User: The target is a viral A-type inclusion protein from Runella, possibly just one domain of it, and the binder is an antibody Fv.

Target: MKIKLIVVCCVALVSSCGQDKAAVENAEKEVFAIHDEIMPQMSQLMEYKNGLSIEITKLDSLLKIKSNDSLQKRKDEALAISTTLQEADKGMMDWMHDYRGDSLKALGSEEAIKAMSAEKTKINTVREKMREGMDKAKTFLGK

Starting design: VH: EVQLVESGGGLVQPGGSLRLSCAASGYDLYIFSLHWVRQAPGKGLEWVGYNIAFKGETNYNEKFKGRFTISSDKSKNTAYLQMNSLRAEDTAVYYCSRSEYNGQLAYWGQGTLVTVSS VL: DIQMTQSPSSLSASVGDRVTITCRASQAISNYLAWYQQKPGKAPKLLIYSASKLQTGVPSRFSGSGSGTDFTLTISSLQPEDFATYYCQESKTYPFTFGQGTKVEIK

Co-folded model of the target and the binder:
Amino acid sequence: MKIKLIVVCCVALVSSCGQDKAAVENAEKEVFAIHDEIMPQMSQLMEYKNGLSIEITKLDSLLKIKSNDSLQKRKDEALAISTTLQEADKGMMDWMHDYRGDSLKALGSEEAIKAMSAEKTKINTVREKMREGMDKAKTFLGK
Amino acid sequence: EVQLVESGGGLVQPGGSLRLSCAASGYDLYIFSLHWVRQAPGKGLEWVGYNIAFKGETNYNEKFKGRFTISSDKSKNTAYLQMNSLRAEDTAVYYCSRSEYNGQLAYWGQGTLVTVSS
Amino acid sequence: DIQMTQSPSSLSASVGDRVTITCRASQAISNYLAWYQQKPGKAPKLLIYSASKLQTGVPSRFSGSGSGTDFTLTISSLQPEDFATYYCQESKTYPFTFGQGTKVEIK
């Protein structure tokens, strides 16, 4: 009876584990979908960072010649946008360094799904910071 | 500075096995795709496959599937290409390369020569 | 699999010439196209990525254009150090595939 009950529970657990495993795997796919959407945009992010650096250098040179409130305000804006882009870059790199999919999938299925939802929120925060910085940089650089 | 150094090439008999290493420095191999590309003498470039460790993801050119295995060791910051059932056609210089954000191969090692001959 | 066809397979040119190499993908790859230079005994060197973007440290005489299926690498004024073999490579889908190469030789 106990062995047959264990086998029946194992069969039921295998069917439930199959659906639970698929749900956890789908949750991870949703996390990776956000990562994979924004990873190619890092090339453009780096170009905007470089463009902002060039503009800041130009503004520094002009400001050494003569103080100008408008030029100082433009420099401050460029620095703020550059910081936002750097935070998005760092956020992406930190998230990848910290992600441990094997450890998360080793949790019970309910806890694994909750962990994947939390990871999705983390990478979505990176996506939002990237969109903000990229949009501001595009407008600032006239692109 | 990013650097990649291949090692483990040499002479091997047909049907033999060889493991190539790609030691990475200046960055964390765990978070970037590491690709293997080969070039037979006098021939063009041929993509072998890649691994990206944080995703647990590996893909192979189907031509090599079942014979070649790509892996990595995070603690050594090193990638590996295990080659089994080697044939004369596998004679090539083998490069490792790190891809950038749009799949361009921006960083390359110097290559290591594998010669498959009796 | 995407097939990449380069043209020409080889060419002879003089220092100062304008050199054009073309690459055609068997299906649309958007701008997921890179160009490489390779000298004998050396690893490939990335020149152009995303079809038209110049890699850091690459001279501005190199440029890339195109989108979709037809791509061009241009060297505006060939220098002695530019005699090499050039490859295009798509990164749209796996497996990544390379063109067969274009050898640029001194005339």

How does it sit?

Model: These structures and binding outcomes are all predictions, with no affinity measurements behind them. Numbering is sequential along each chain. The heavy chain makes most of the contact, covering a methionine-rich helical surface around the target's Met39, Met93 and Met96 and reaching loop residues Tyr99 and Arg100. At the edge, light Lys53 forms a salt bridge with target Glu47.

User: What happens with heavy phenylalanine 54 to isoleucine plus tyrosine 101 to glutamine?

Model: Phe54, in CDR-H2, rests against the target's His35, Trp95, Met96 and Tyr99. Tyr101, in CDR-H3, lies on its Met39, Met42, Ser43 and Met93. Predicted affinity falls sharply, and no reliable binding position emerges. Removing two rings probably costs too much buried surface.

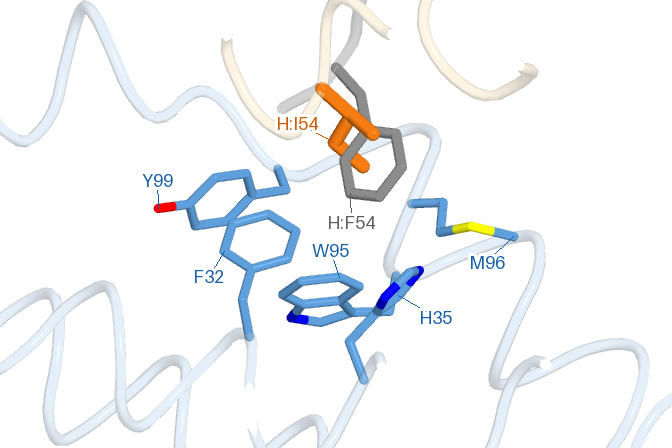
Heavy phenylalanine 54 to isoleucine, old side chain gray and new orange, with target His35, Trp95, Met96 and Tyr99 in blue. The close-ups each come from a single predicted structure, whose polar contacts are dashed; some don't hold up in repeat predictions, and the text doesn't count them.

User: And heavy tyrosine 30 to asparagine with phenylalanine 54 to tyrosine?

Model: Tyr30, in CDR-H1, hydrogen-bonds to the target's Tyr99 backbone and leans on Arg100, beside the Phe54 site. This mutant ranks far lower, with its placement uncertain. Asparagine may fall short of the loop, or the hydroxyl added at 54 may fit poorly.

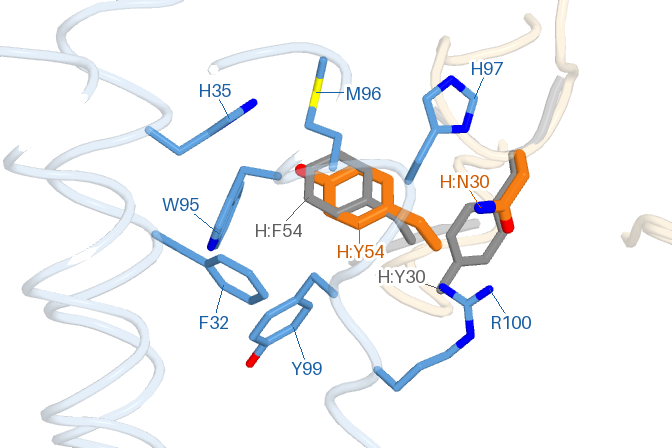
Heavy Asn30 and Tyr54 overlaid on the earlier pose, near target Trp95, Tyr99 and Arg100.

User: What about heavy isoleucine 31 to arginine and phenylalanine 54 to lysine?

Model: Ile31 touches target Met96 and His97, sharing Met96 with Phe54. Computed binding goes down steeply, leaving no dependable pose. Charges are plausibly expensive to bury on this largely nonpolar patch.

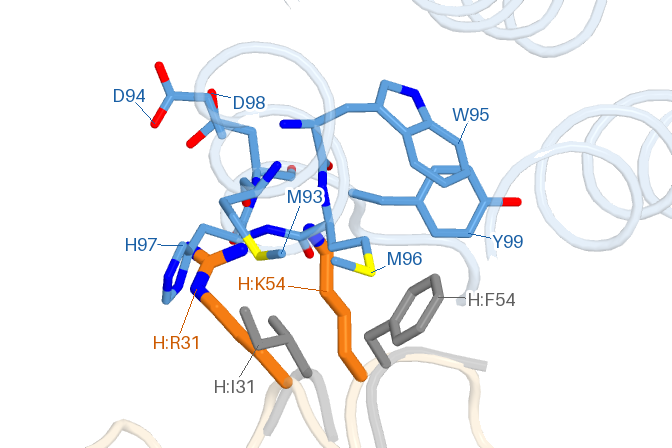
Heavy Arg31 and Lys54 on the earlier pose, beside target Trp95, Met96 and His97.

User: Suppose heavy tyrosine 30 goes to arginine and asparagine 102 to histidine?

Model: Tyr30 holds the target's loop, while Asn102 only grazes its Pro40 and Ser43. The mutant ranks much lower and cannot be placed with confidence. Arginine might repel target Arg100, though the histidine could also contribute.

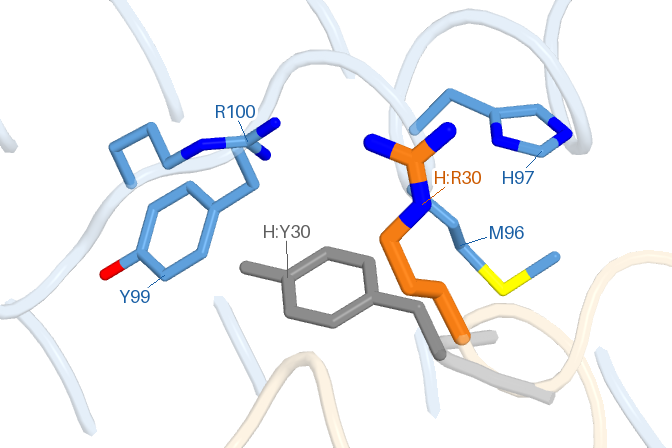
Heavy tyrosine 30 to arginine on the earlier pose, near target His97, Tyr99 and Arg100.

User: How about heavy phenylalanine 54 to serine with lysine 55 to methionine?

Model: Next to Phe54's aromatic cluster, Lys55 lies against target Phe32 and forms a salt bridge with Asp36. Predicted affinity falls a long way, and the docking is unresolved. Serine likely leaves a gap, and methionine cannot pair with a charge.

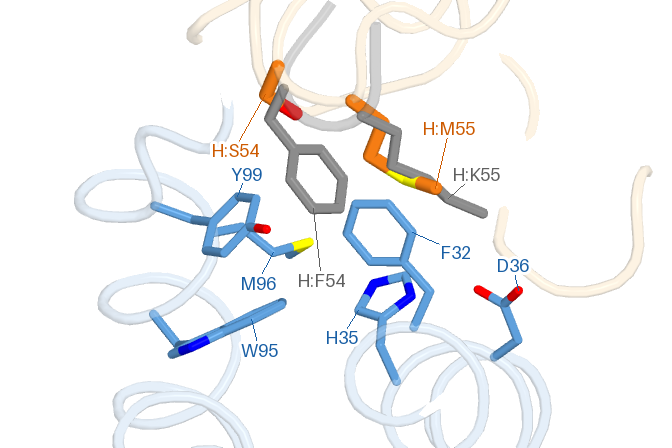
Heavy Ser54 and Met55 on the earlier pose, facing target Phe32, His35, Asp36 and Trp95.

User: What of heavy aspartate 28 to glutamate with phenylalanine 54 to isoleucine?

Model: Asp28 touches and hydrogen-bonds to target His97, across Met96 from Phe54's other partners. Computed binding goes far down, without a trustworthy pose. Both Ile54 mutants fare badly, suggesting a branched chain replaces the ring poorly, but neither isolates it.

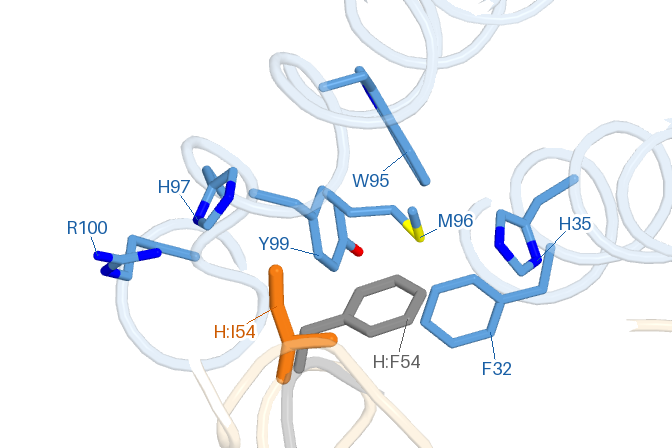
Heavy phenylalanine 54 to isoleucine on the earlier pose, among target His35, Trp95, Met96 and Tyr99.

User: And heavy phenylalanine 32 to tyrosine plus tyrosine 101 to asparagine?

Model: Both heavy rings touch target Met93, and Tyr101 also covers Met39, Met42 and Ser43. The pair ranks far lower, with no settled placement. Small, polar asparagine seems a poor cover for methionines, although the new hydroxyl at 32 may matter too.

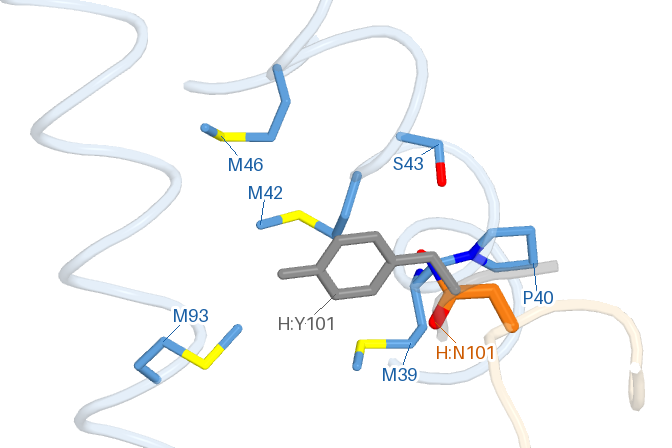
Heavy tyrosine 101 to asparagine, with target Met39, Met42, Ser43 and Met93.

User: What about heavy phenylalanine 32 to tryptophan and phenylalanine 54 to histidine?

Model: Heavy Phe32 meets target Met93, and Phe54 sits by Trp95 and Met96. Predicted affinity falls heavily, and the pose is in doubt. Tryptophan could crowd its site, while histidine is smaller and more polar than phenylalanine.

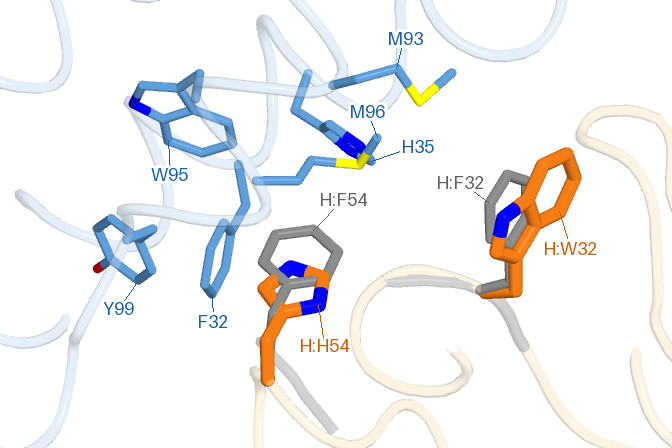
Heavy Trp32 and His54 on the earlier pose, near target His35, Met93, Trp95 and Met96.

User: How does heavy isoleucine 31 to valine with asparagine 102 to glutamate do?

Model: Ile31 rests on target Met96 and His97, and Asn102 just brushes Pro40 and Ser43. Computed binding goes up, making this the current lead. Val31 keeps both contacts, and Glu102 now sits firmly against Pro40 and Ser43. Its longer reach may help, but the two swaps share the credit.

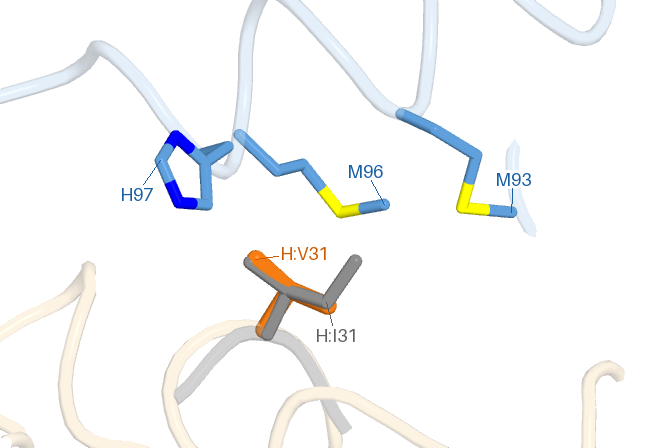
Heavy isoleucine 31 to valine, beside target Met93, Met96 and His97.

User: On that lead, what about heavy tyrosine 30 to histidine and phenylalanine 54 to methionine?

Model: Here Tyr30 touches target His97 and Arg100, and hydrogen-bonds to Arg100 and the Tyr99 backbone. Phe54 has its original partners. The mutant ranks lower. His30 keeps the hydrogen bonds but loses His97, and Met54 keeps His35, Met96 and Tyr99 but loses Trp95. Thinner packing probably accounts for it.

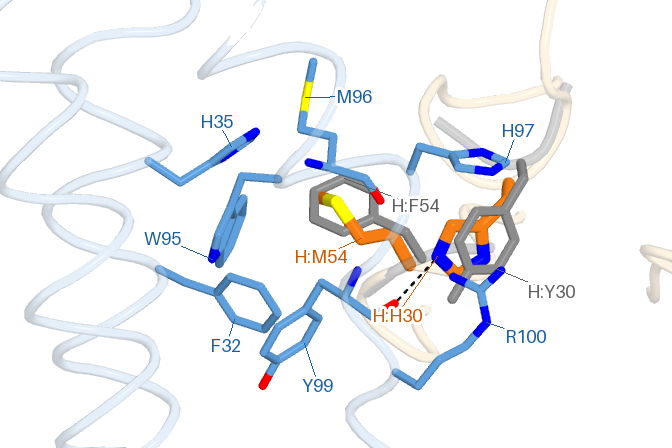
Heavy His30 and Met54, with target His35, Trp95, His97, Tyr99 and Arg100.

User: And heavy lysine 55 to arginine with serine 99 to threonine?

Model: Lys55 engages target Phe32 and Asp36, whereas Ser99 has no stable target contact. Predicted affinity rises sharply, and both swaps join the current lead. Arg55 keeps the same partners, and Thr99 stays off the target. Heavy Glu102 gains a hydrogen bond to Ser43, heavy Tyr30 loses its Tyr99 bond and Arg100 packing, and heavy Phe32 leaves Met93. Arginine's flat, charged end may suit a ring beside an acid, or threonine may steady CDR-H3. The contacts alone don't explain so large a gain.

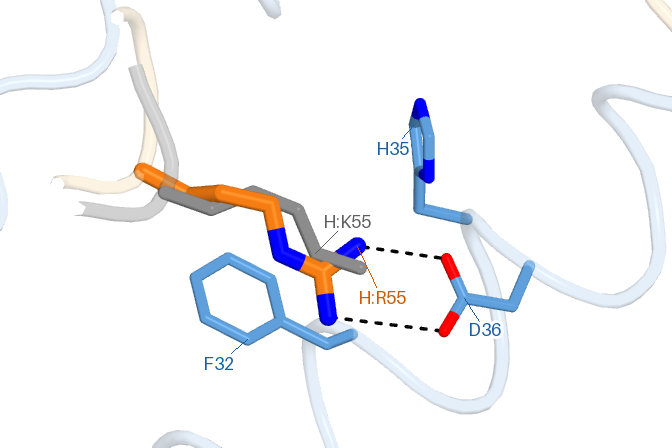
Heavy lysine 55 to arginine, facing target Phe32, His35 and Asp36.

User: What does heavy phenylalanine 32 to tyrosine with tyrosine 101 to histidine do?

Model: In the current lead, heavy Phe32 touches target Met39, and Tyr101 spans Met39, Met42, Met46 and Met93. Computed binding goes down a great deal. Tyr32 keeps Met39, but His101 only skims Ser43. Heavy Glu102 loses Ser43, which bonds to heavy Glu100 instead. Uncovering the methionines is the likeliest cause, consistent with the glutamine and asparagine mutants.

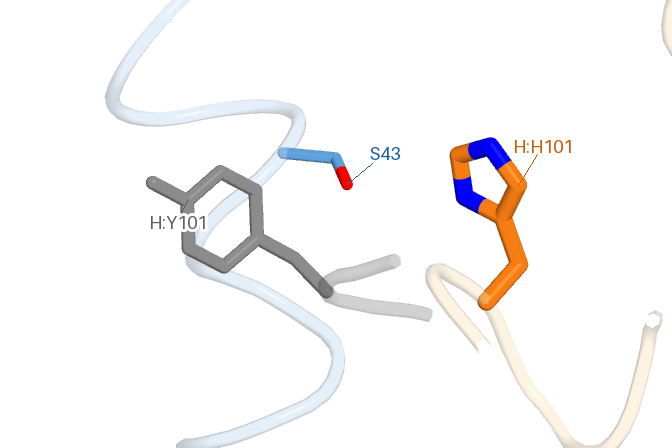
Heavy tyrosine 101 to histidine near target Ser43, with the earlier binder overlaid on the new pose.

User: How about heavy aspartate 28 to glycine and tyrosine 30 to leucine?

Model: Both now engage target His97, Asp28 by a hydrogen bond and Tyr30 by packing. Predicted affinity falls. Neither replacement keeps a lasting contact, so the weaker hold on His97 is probably responsible.

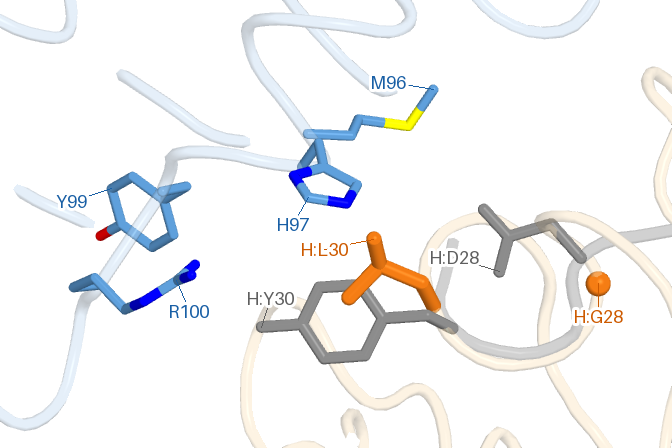
Heavy Gly28 and Leu30, near target His97, Tyr99 and Arg100.

User: And heavy arginine 55 to lysine with glutamate 102 to asparagine?

Model: Arg55 holds target Phe32 and Asp36, while Glu102 lies on Pro40 and hydrogen-bonds to Ser43. Restoring the starting residues ranks far lower. The binder shifts, Lys55 keeps both partners, Asn102 scarcely reaches its own, and heavy Phe54 loses target Tyr99. Val31 and Thr99 remain, so the lead's advantage appears to need Arg55, Glu102 or both.

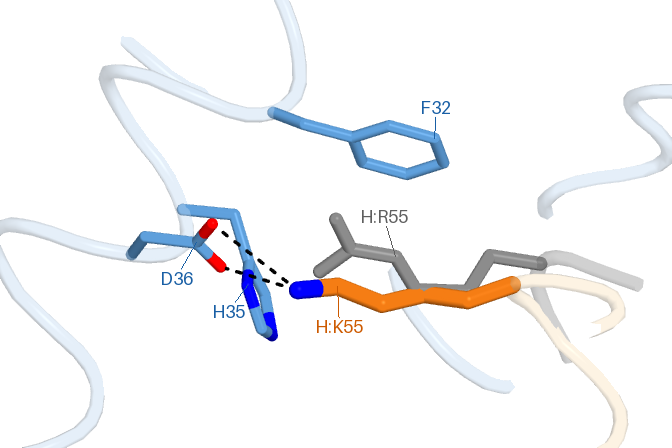
Heavy arginine 55 to lysine, beside target Phe32, His35 and Asp36.

User: Which design comes out best overall?

Model: The current lead, carrying heavy Val31, Arg55, Thr99 and Glu102, ranks far higher than the start and has a confidently predicted interface.

Final design: VH: EVQLVESGGGLVQPGGSLRLSCAASGYDLYVFSLHWVRQAPGKGLEWVGYNIAFRGETNYNEKFKGRFTISSDKSKNTAYLQMNSLRAEDTAVYYCSRTEYEGQLAYWGQGTLVTVSS VL: DIQMTQSPSSLSASVGDRVTITCRASQAISNYLAWYQQKPGKAPKLLIYSASKLQTGVPSRFSGSGSGTDFTLTISSLQPEDFATYYCQESKTYPFTFGQGTKVEIK

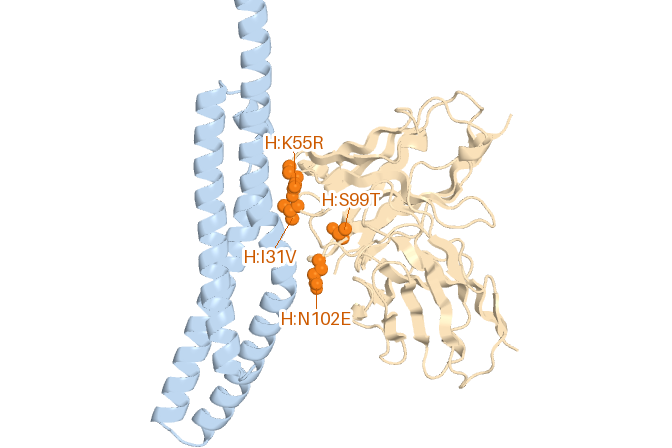
The final complex, target pale blue and binder pale orange, with side chains that differ from the start as orange spheres.

User: What does this target want from a binder?

Model: The predictions favor two large rings: heavy Phe54 against the target's His35, Trp95, Met96 and Tyr99, and heavy Tyr101 across its methionines. Around them, they favor heavy Arg55 at target Phe32 and Asp36, and heavy Glu102 at Pro40 and Ser43. In CDR-H1, Asp28 and Tyr30 hold target His97, a compact nonpolar Val31 meets Met96, and Phe32 covers Met39. Heavy Thr99 comes along without a contact of its own.

They disfavor smaller or more polar residues at heavy 54 and 101, positive charges at heavy 30, 31 or 54, and letting go of target His97. Every mutant carries two swaps, so each single-position preference remains an inference.